# Refining a minibinder against a Stenotrophomonas NAD+ phosphorylase

The target is a RES family NAD+ phosphorylase from Stenotrophomonas, possibly a single domain of the full protein. The site centres on a largely nonpolar helix, bordered by loops bearing acidic residues and by a strand and tail rich in arginine.

Target sequence: MRLARIGSTGPTWAPDDMTGAGAATSPGRWNREGERVIYAAPSLAMAVLETAAHIDDSGLPLNKYVIEIDVPDEVWAARLIVSVHTLPVGWDAIPHGMVSIDTGSNWYAGGAHAIIELPSAIVPEETIVLINAQHADSRRMRAQATRRLQYNLLFRER

Starting binder, a helical miniprotein of 63 residues: MEKRIKLTKEEYEKFLKLAKQFAKRHDEKMKEKLAAIVKALVKENPDEESDKFFKELEKVLNQ

Structure prediction before any mutation:
Amino acid sequence: MRLARIGSTGPTWAPDDMTGAGAATSPGRWNREGERVIYAAPSLAMAVLETAAHIDDSGLPLNKYVIEIDVPDEVWAARLIVSVHTLPVGWDAIPHGMVSIDTGSNWYAGGAHAIIELPSAIVPEETIVLINAQHADSRRMRAQATRRLQYNLLFRER
Amino acid sequence: MEKRIKLTKEEYEKFLKLAKQFAKRHDEKMKEKLAAIVKALVKENPDEESDKFFKELEKVLNQ
């Protein structure tokens, strides 16, 4: 299985980081501070849509990269799949609340699955993919930055 | 490398499908952000295929 994400350089991590340091420092919808989670998507298109929802309009998303994550088929097959129909009301709130945070944190702390596939709050008919960087099977995945995005150069230069 | 230097036909089709769903749910500001990111994505290897895709994407977002 090949996952996609839009990654950036941080103070202590490369854009293809598999330690989950980015989300541990600045949590998303599904994790708490300190939880080493990697946010990905099953397609580049979905990764781009998720990124669009989070970029503020200050227009300076420098050092963004397209990241490919290769997941062994058996690791992918062992993923936890969460249906939109099983999620409590409020999972898709904007801004996000405790319902989605608790769901993701329980999966992370439980440690049984390296991967959870969740509905997208942005396009609920589609899914996103989270990786627990502390799970042993995360070491069997390979991440590679494939290209750099220069978002502000295309849209802000007139 | 044969990696994601260029979008596949399947990826183009997936983008257009998702853009249609996205356009139904999000405002003009969000659609503008999506268009900008996709434009940045195709800039590195501009060609006739990517130009056609981007024009079709903008059409879908503005419906």

None of these binders has been made or tested; every structure and outcome is computed. Each round applies one or more substitutions to the best design so far and compares the result with it.

## Round 1

With Phe15 to Val, Phe22 to Tyr and Lys43 to Val, the binder is predicted to bind less avidly.

Before the change, Phe15 in the binder's first helix rests on target Leu44, Ala45 and Val48, and Phe22 on target Leu49 and Ile122. Lys43, in the second helix, lies against target Leu154. The variant cannot be placed reliably. Shrinking one ring and adding a hydroxyl to the other could disturb the nonpolar fit, but no single substitution can be blamed. The starting design stays.

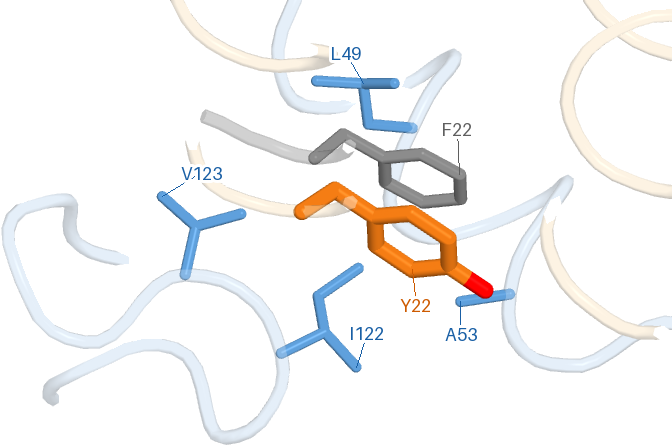
Phe22 to Tyr near target Leu49, Ala53, Ile122 and Val123, with the old side chain gray, the new one orange and target residues blue. In every panel, a dashed line is a polar contact in that particular model; the discussion ignores those that don't recur across predictions.

## Round 2

Relative to the starting design, Lys39 to Glu makes a better binder in the prediction.

This second-helix position grazes target Leu154 as lysine and target Phe155 as glutamate, which explains little. One possibility is that a negative charge suits the surroundings of target Arg156, although no salt bridge appears at this stage. Glu39 is carried forward.

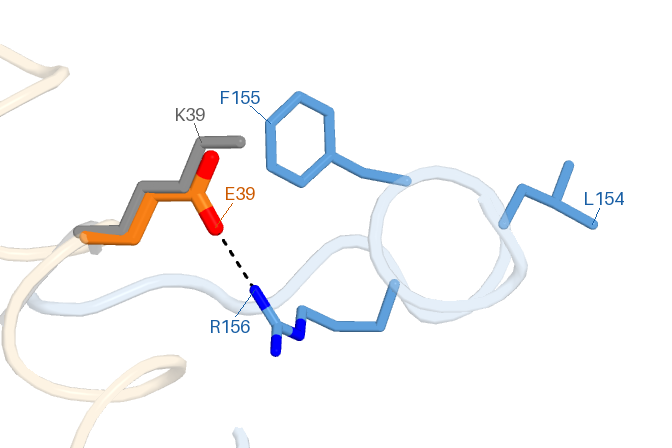
Lys39 to Glu beside target Leu154, Phe155 and Arg156.

## Round 3

When Glu44 to Lys is introduced, predicted binding is greatly weakened.

Glu44, in the loop after the binder's second helix, forms a salt bridge with target Arg147. Lysine gives that up and only brushes target Arg148 and Arg158. Binder Leu34 also loses target Val48, and binder Ala36 loses target Tyr151. Trading an acid for a base among arginines probably turns attraction into repulsion. Glu44 stays.

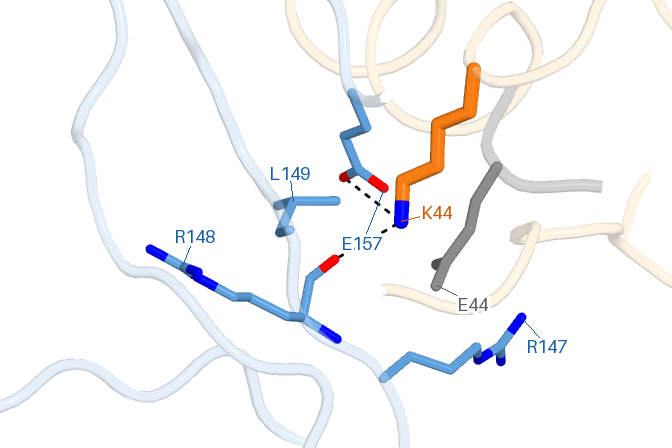
Glu44 to Lys near target Arg147, Arg148, Leu149 and Glu157.

## Round 4

The expected effect on affinity of Lys33 to Leu with Glu44 to Pro is strongly detrimental.

Lys33, in the binder's second helix, lies against target Ile55, hydrogen-bonds to its backbone and pairs with target Asp57. Leucine can make neither polar interaction, and proline cannot replace the salt bridge from Glu44 to target Arg147. No dependable model of the complex emerges, and both substitutions are dropped.

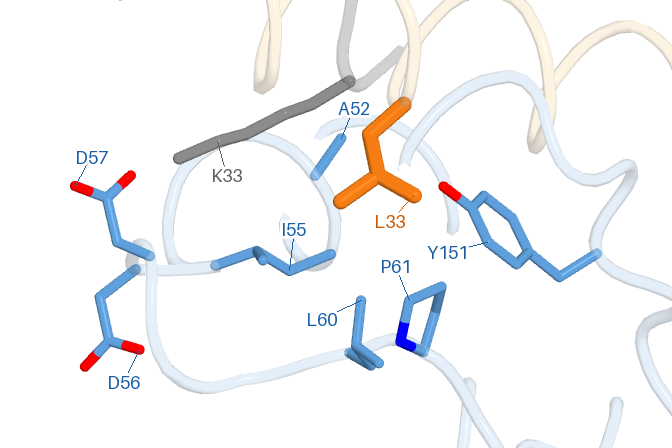
Lys33 to Leu among target Ala52, Ile55, Asp56, Asp57 and Tyr151.

## Round 5

With Ile37 to Leu and Glu44 to Pro, the modelled binder may well hold the target less tightly.

Ile37, in the second helix, nestles among target Val48, Thr51, Ala52, Ile55 and Tyr151. Leucine keeps all but Tyr151. Pro44 scarcely reaches target Arg147, so the salt bridge goes, as does the backbone hydrogen bond from binder Ile5 to that arginine. Binder Leu34 and Ala36 also lose packing. The weakened hold on Arg147 is a plausible cause, though the substitutions are not tested separately. Neither is kept.

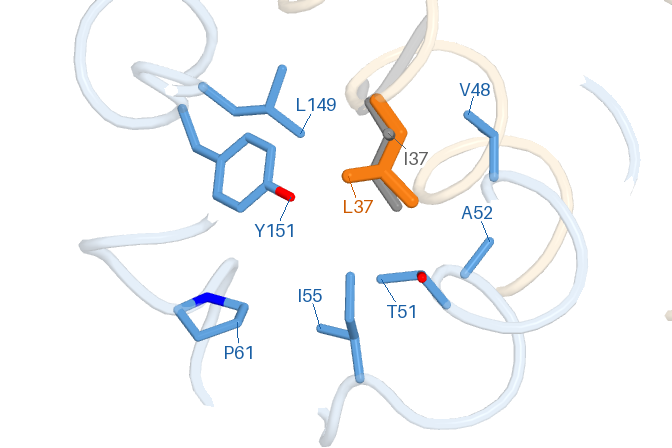
Ile37 to Leu surrounded by target Val48, Thr51, Ala52, Ile55 and Tyr151.

## Round 6

Compared with the best design so far, Lys43 to Val makes a much poorer binder in the prediction.

In this background, neither side chain at binder position 43 touches the target consistently, yet binder Ile37 loses target Tyr151. Direct contacts do not explain so large an effect. Valine is a poorer helix former than lysine and might unsettle the end of the second helix. Lys43 stays.

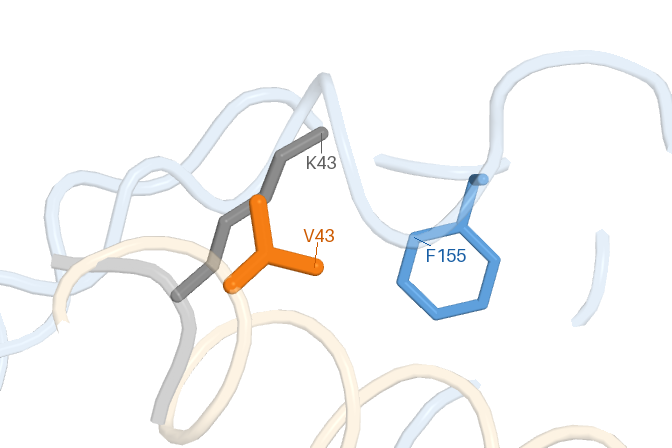
Lys43 to Val, shown with target Phe155.

## Round 7

When Ala35 to Glu is introduced, computed binding is weakened.

This second-helix position makes no lasting target contact before or after. Nearby packing shifts: binder Lys33 gains target Ala52 and binder Ala40 gains target Leu149, while binder Leu34 loses target Val48. These mixed changes offer no clear explanation. Ala35 stays.

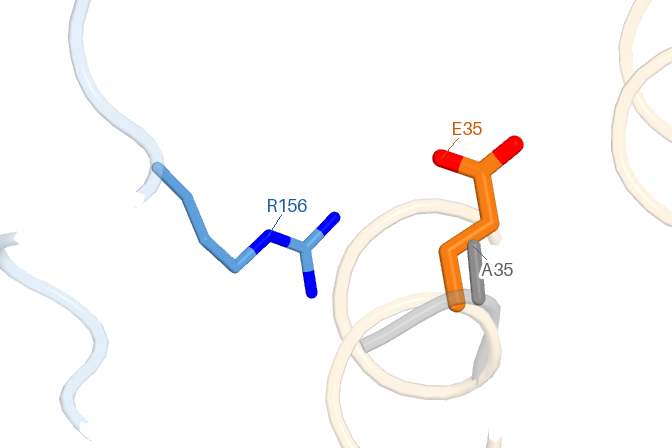
Ala35 to Glu, shown with target Arg156.

## Round 8

The predicted effect on affinity of Arg25 to Met, Lys29 to Arg and Lys43 to Asn is detrimental.

Arg25, in the binder's first helix, lies on target Pro124 and pairs with target Glu125. Methionine keeps Pro124 and reaches target Ile122, but cannot form the salt bridge. In the second helix, Arg29 preserves the lysine's pairing with target Asp57 and adds packing and a hydrogen bond to its backbone. Asn43 merely grazes target Asn152.

Binder Leu34, Ile37 and Leu41 meanwhile lose contact with target Val48, Tyr151 and Arg147, respectively. Extra contacts at one position evidently need not improve the whole interface. The set is discarded.

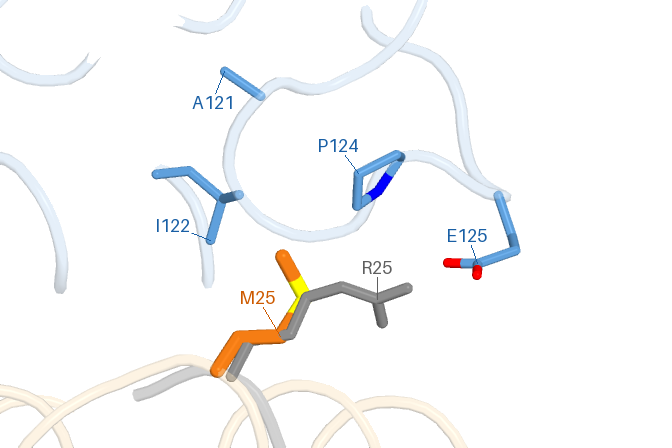
Arg25 to Met near target Ala121, Ile122, Pro124 and Glu125.

## Round 9

With Lys33 to Phe, Ala40 to Met and Lys43 to Ile, the binder is expected to bind far less avidly.

All lie in the binder's second helix, and the variant has no reliable placement. Phenylalanine lacks the amine that links Lys33 to target Ile55 and Asp57. Methionine adds bulk where Ala40 meets target Tyr151, and isoleucine, like valine, puts a β-branched side chain at position 43. Any of these could contribute, and none is kept.

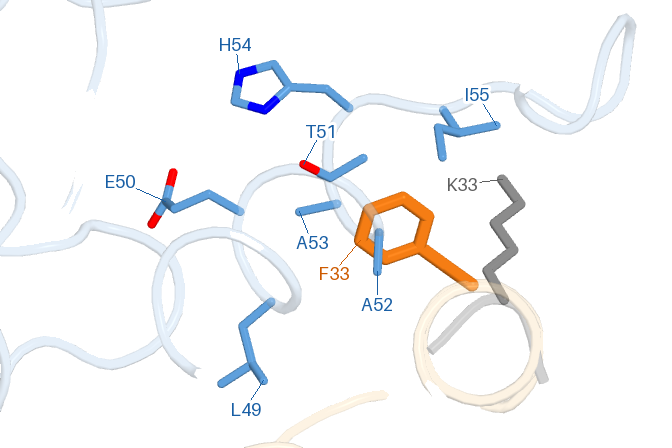
Lys33 to Phe near target Ala52, Ala53, His54 and Ile55, with the variant laid onto the earlier design's pose.

## Round 10

Relative to the best design so far, Phe15 to Met with Glu44 to Lys gives a far poorer predicted binder.

Binder Phe15 covers target Leu44, Ala45 and Val48, whereas methionine reaches only Ala45. Lys44 again forfeits the salt bridge to target Arg147. Binder Phe22 gains target Val123, but binder Ala36 and Leu41 lose packing. Since Glu44 to Lys alone was already very costly, the methionine's share is uncertain. Both are dropped.

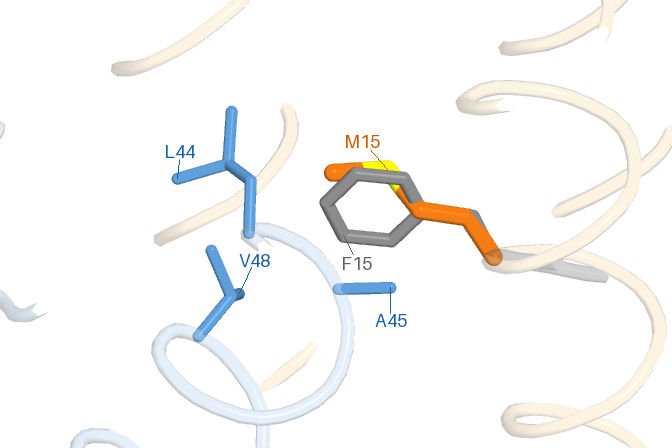
Phe15 to Met against target Leu44, Ala45 and Val48.

## Round 11

When Glu39 to Met is introduced, modelled binding is sharply weakened.

Binder position 39 exchanges a glancing contact with target Phe155 for one with target Leu154. Binder Ala36 comes away from target Tyr151, and binder Leu41 from target Leu44 and Arg147. Glutamate has now outperformed both a basic and a nonpolar side chain here, suggesting that its negative charge matters. It stays.

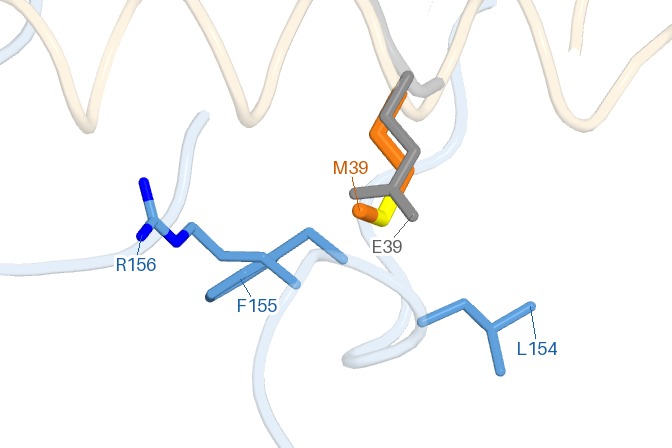
Glu39 to Met beside target Leu154, Phe155 and Arg156.

## Round 12

The computed effect on affinity of Lys14 to Ile, Lys33 to Glu and Glu39 to Lys is strongly detrimental.

Lys14, in the binder's first helix, normally rests on target Ala45, but the variant yields no trustworthy complex to inspect. Glu33 would face target Asp57 with a like charge, and Lys39 undoes the substitution from round 2. Both reversals are plausible liabilities, leaving the isoleucine's effect unknown. The set is discarded.

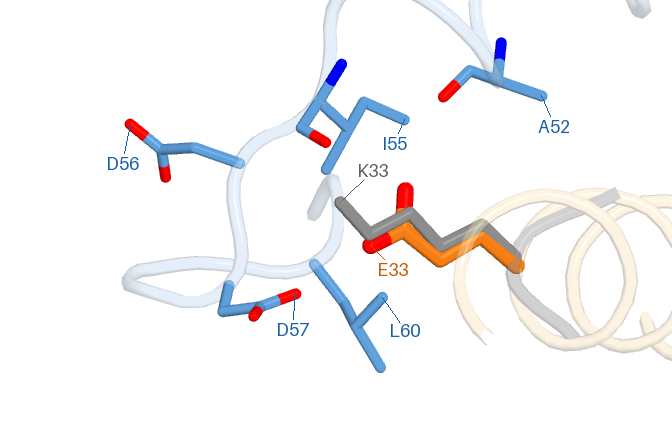
Lys33 to Glu near target Ile55, Asp56 and Asp57, with the variant laid onto the earlier design's pose.

## Round 13

With Ile5 to Lys and Ile37 to Leu, the binder is predicted to bind more avidly.

In the binder's N-terminal loop, Lys5 gives up the isoleucine's packing on target Thr146 but keeps the backbone hydrogen bond to target Arg147. Leu37 contacts target Val48, Thr51, Ala52 and Tyr151, though not Ile55. Binder Leu41 loses its packing on target Leu44 and its backbone hydrogen bond to Arg147.

These contacts do not account for the gain, and neither substitution can claim it alone. Leu37 also appeared in round 5, so the setback there may owe more to Pro44. Lys5 and Leu37 are carried forward.

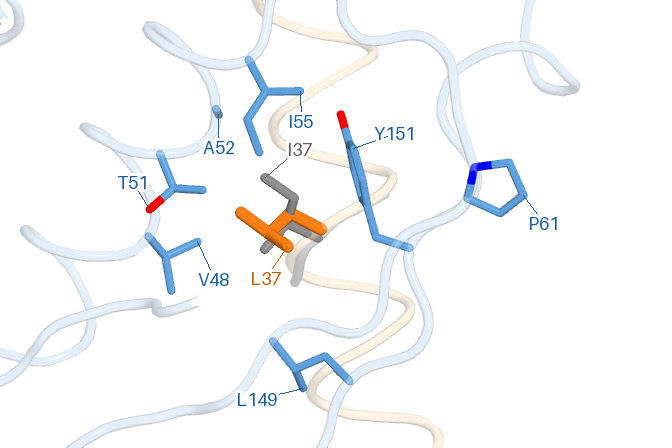
Ile37 to Leu among target Val48, Thr51, Ala52, Ile55 and Tyr151.

## Round 14

Against the best design so far, Lys33 to Phe with Leu37 to Gln makes a much poorer binder in the prediction.

The variant finds no convincing position on the target. Phe33 cannot supply the lysine's hydrogen bond to the backbone of target Ile55, and Gln37 would bring a polar amide into the largely nonpolar patch around target Val48, Ala52 and Tyr151. Either could be costly, and both are dropped.

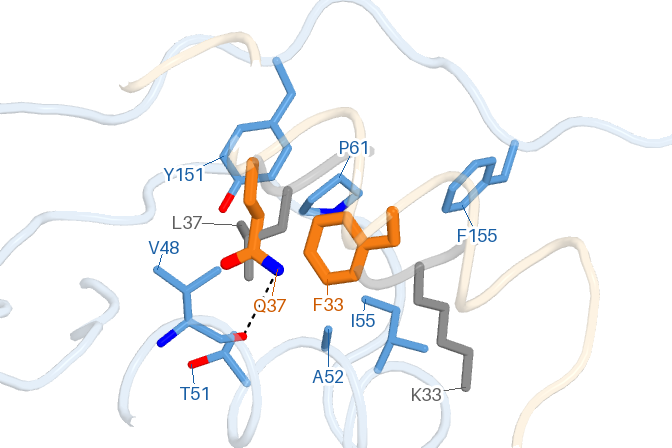
Lys33 to Phe and Leu37 to Gln near target Val48, Thr51, Ala52, Ile55 and Tyr151.

## Round 15

When Met30 to Ile and Lys33 to Gln are introduced, predicted binding is weakened.

Met30, in the binder's second helix, sits against target Ala53, while the shorter isoleucine only skims Ala52 and Ala53. Gln33 still touches target Ile55 and hydrogen-bonds to the backbone of both Ala52 and Ile55, but carries no charge. Reduced reach at position 30 or lost charge at position 33 may outweigh the added hydrogen bonding. Neither substitution is kept.

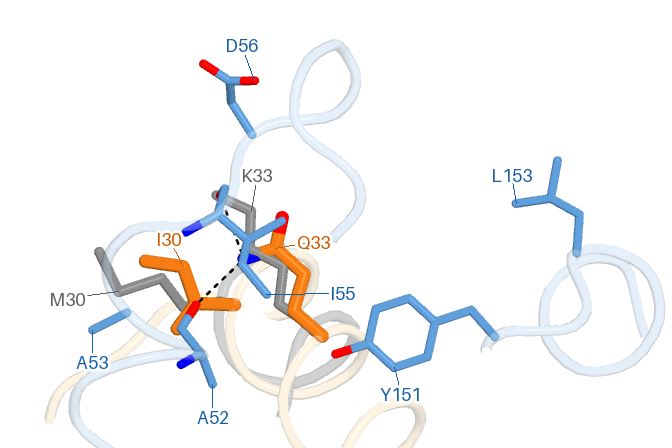
Lys33 to Gln and Met30 to Ile near target Ala52, Ala53, Ile55 and Asp56.

## Round 16

The expected effect on affinity of Arg4 to Asn, Lys17 to Arg and Ala19 to Gly is beneficial.

None of the original residues holds a consistent target contact in this background. Asn4, in the binder's N-terminal loop, now lies against target Arg147, perhaps helped by the removal of a like charge. In the first helix, Arg17 forms a salt bridge with target Glu126 as binder Lys14 relinquishes its own, and Gly19 stays clear of the target. Binder Ala36 also gains target Leu153. The credit cannot be divided, and all three substitutions are carried forward.

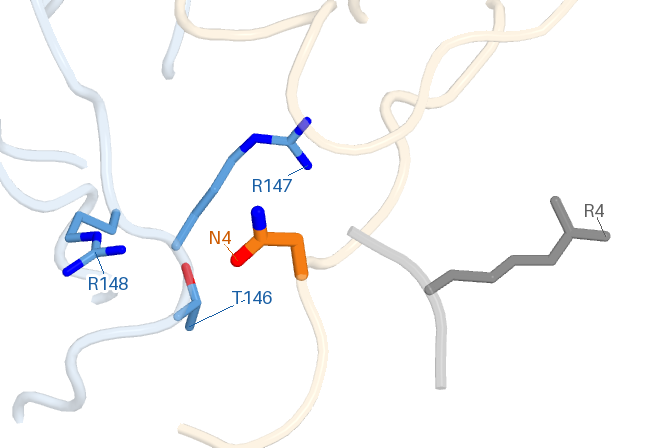
Arg4 to Asn near target Thr146, Arg147 and Arg148, with the old binder laid onto the new pose.

## Round 17

With Lys6 to Pro, Ala36 to Glu and Val42 to Ile, the modelled binder may well bind less avidly.

Position 6, in the binder's N-terminal loop, only brushes target Arg147 either way, and position 42, in the second helix, stays off the target. Glu36 keeps the alanine's contact with target Tyr151 but loses Leu153. Binder Lys29 gains a salt bridge to target Asp57 and binder Ala40 gains Tyr151, but binder Glu39 loses its packing on target Arg156 and binder Glu58 its salt bridge to it. A larger, charged residue at position 36 may displace the target's tail, though this is not tested alone. The set is discarded.

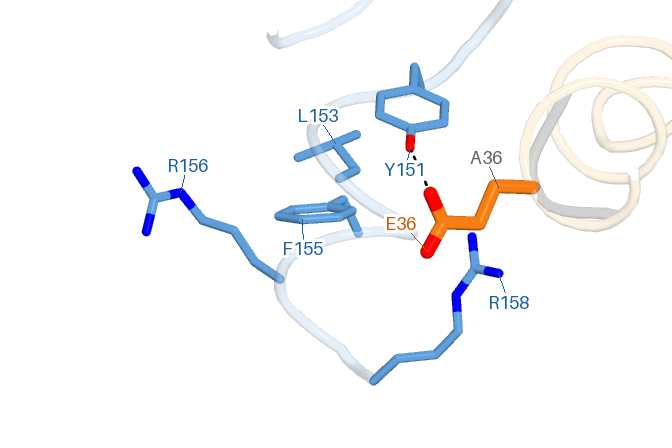
Ala36 to Glu near target Tyr151, Leu153, Phe155, Arg156 and Arg158.

## The resulting design

The best design overall comes from round 16. It carries Arg4 to Asn, Ile5 to Lys, Lys17 to Arg, Ala19 to Gly, Ile37 to Leu and Lys39 to Glu. It is predicted to bind far better than the starting design, and its interface is modelled with confidence.

Final sequence: MEKNKKLTKEEYEKFLRLGKQFAKRHDEKMKEKLAALVEALVKENPDEESDKFFKELEKVLNQ

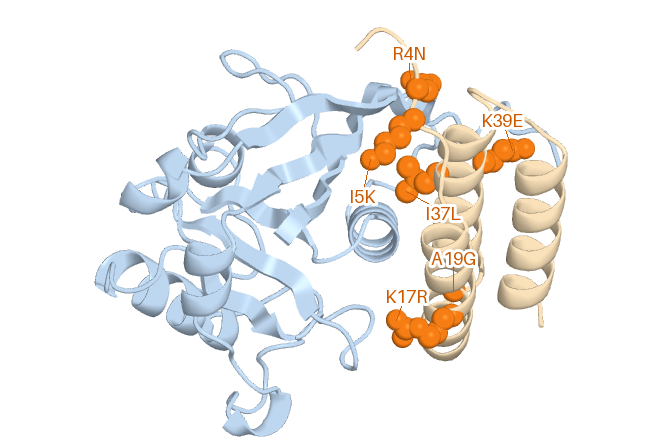
The final complex, with the target pale blue, the binder pale orange and side chains that differ from the start as orange spheres.

## What this target wants from a binder

The predictions favor a nonpolar centre. Binder Phe15, Leu18, Phe22, Met30, Leu34 and Leu37 cover the target helix from Leu44 to Ala53, while Leu41 meets target Leu149 and the small Ala36 fits against target Tyr151 and Leu153. Position 37 accommodates isoleucine or leucine.

Around that centre, they favor complementary charges. Binder Arg17, Arg25 and Lys33 pair with target Glu126, Glu125 and Asp57, respectively, and binder Glu39 and Glu58 pair with target Arg156. Binder Lys5 pairs with target Glu68, despite lying near target Arg2. Hydrogen bonds involving the backbone link binder Lys5, His26 and Lys33 to target Arg147, Ile122 and Ile55.

The clearest things to avoid, each tested alone, are lysine or methionine at binder position 39, lysine at 44, valine at 43 and glutamate at 35. Glu44, Lys43 and Ala35 thus appear worth keeping even though they are not among the final model's contacts. Every variant that replaces Lys33 or Phe15 also fares worse in the predictions, but always alongside other substitutions, so the case for keeping those residues is less direct.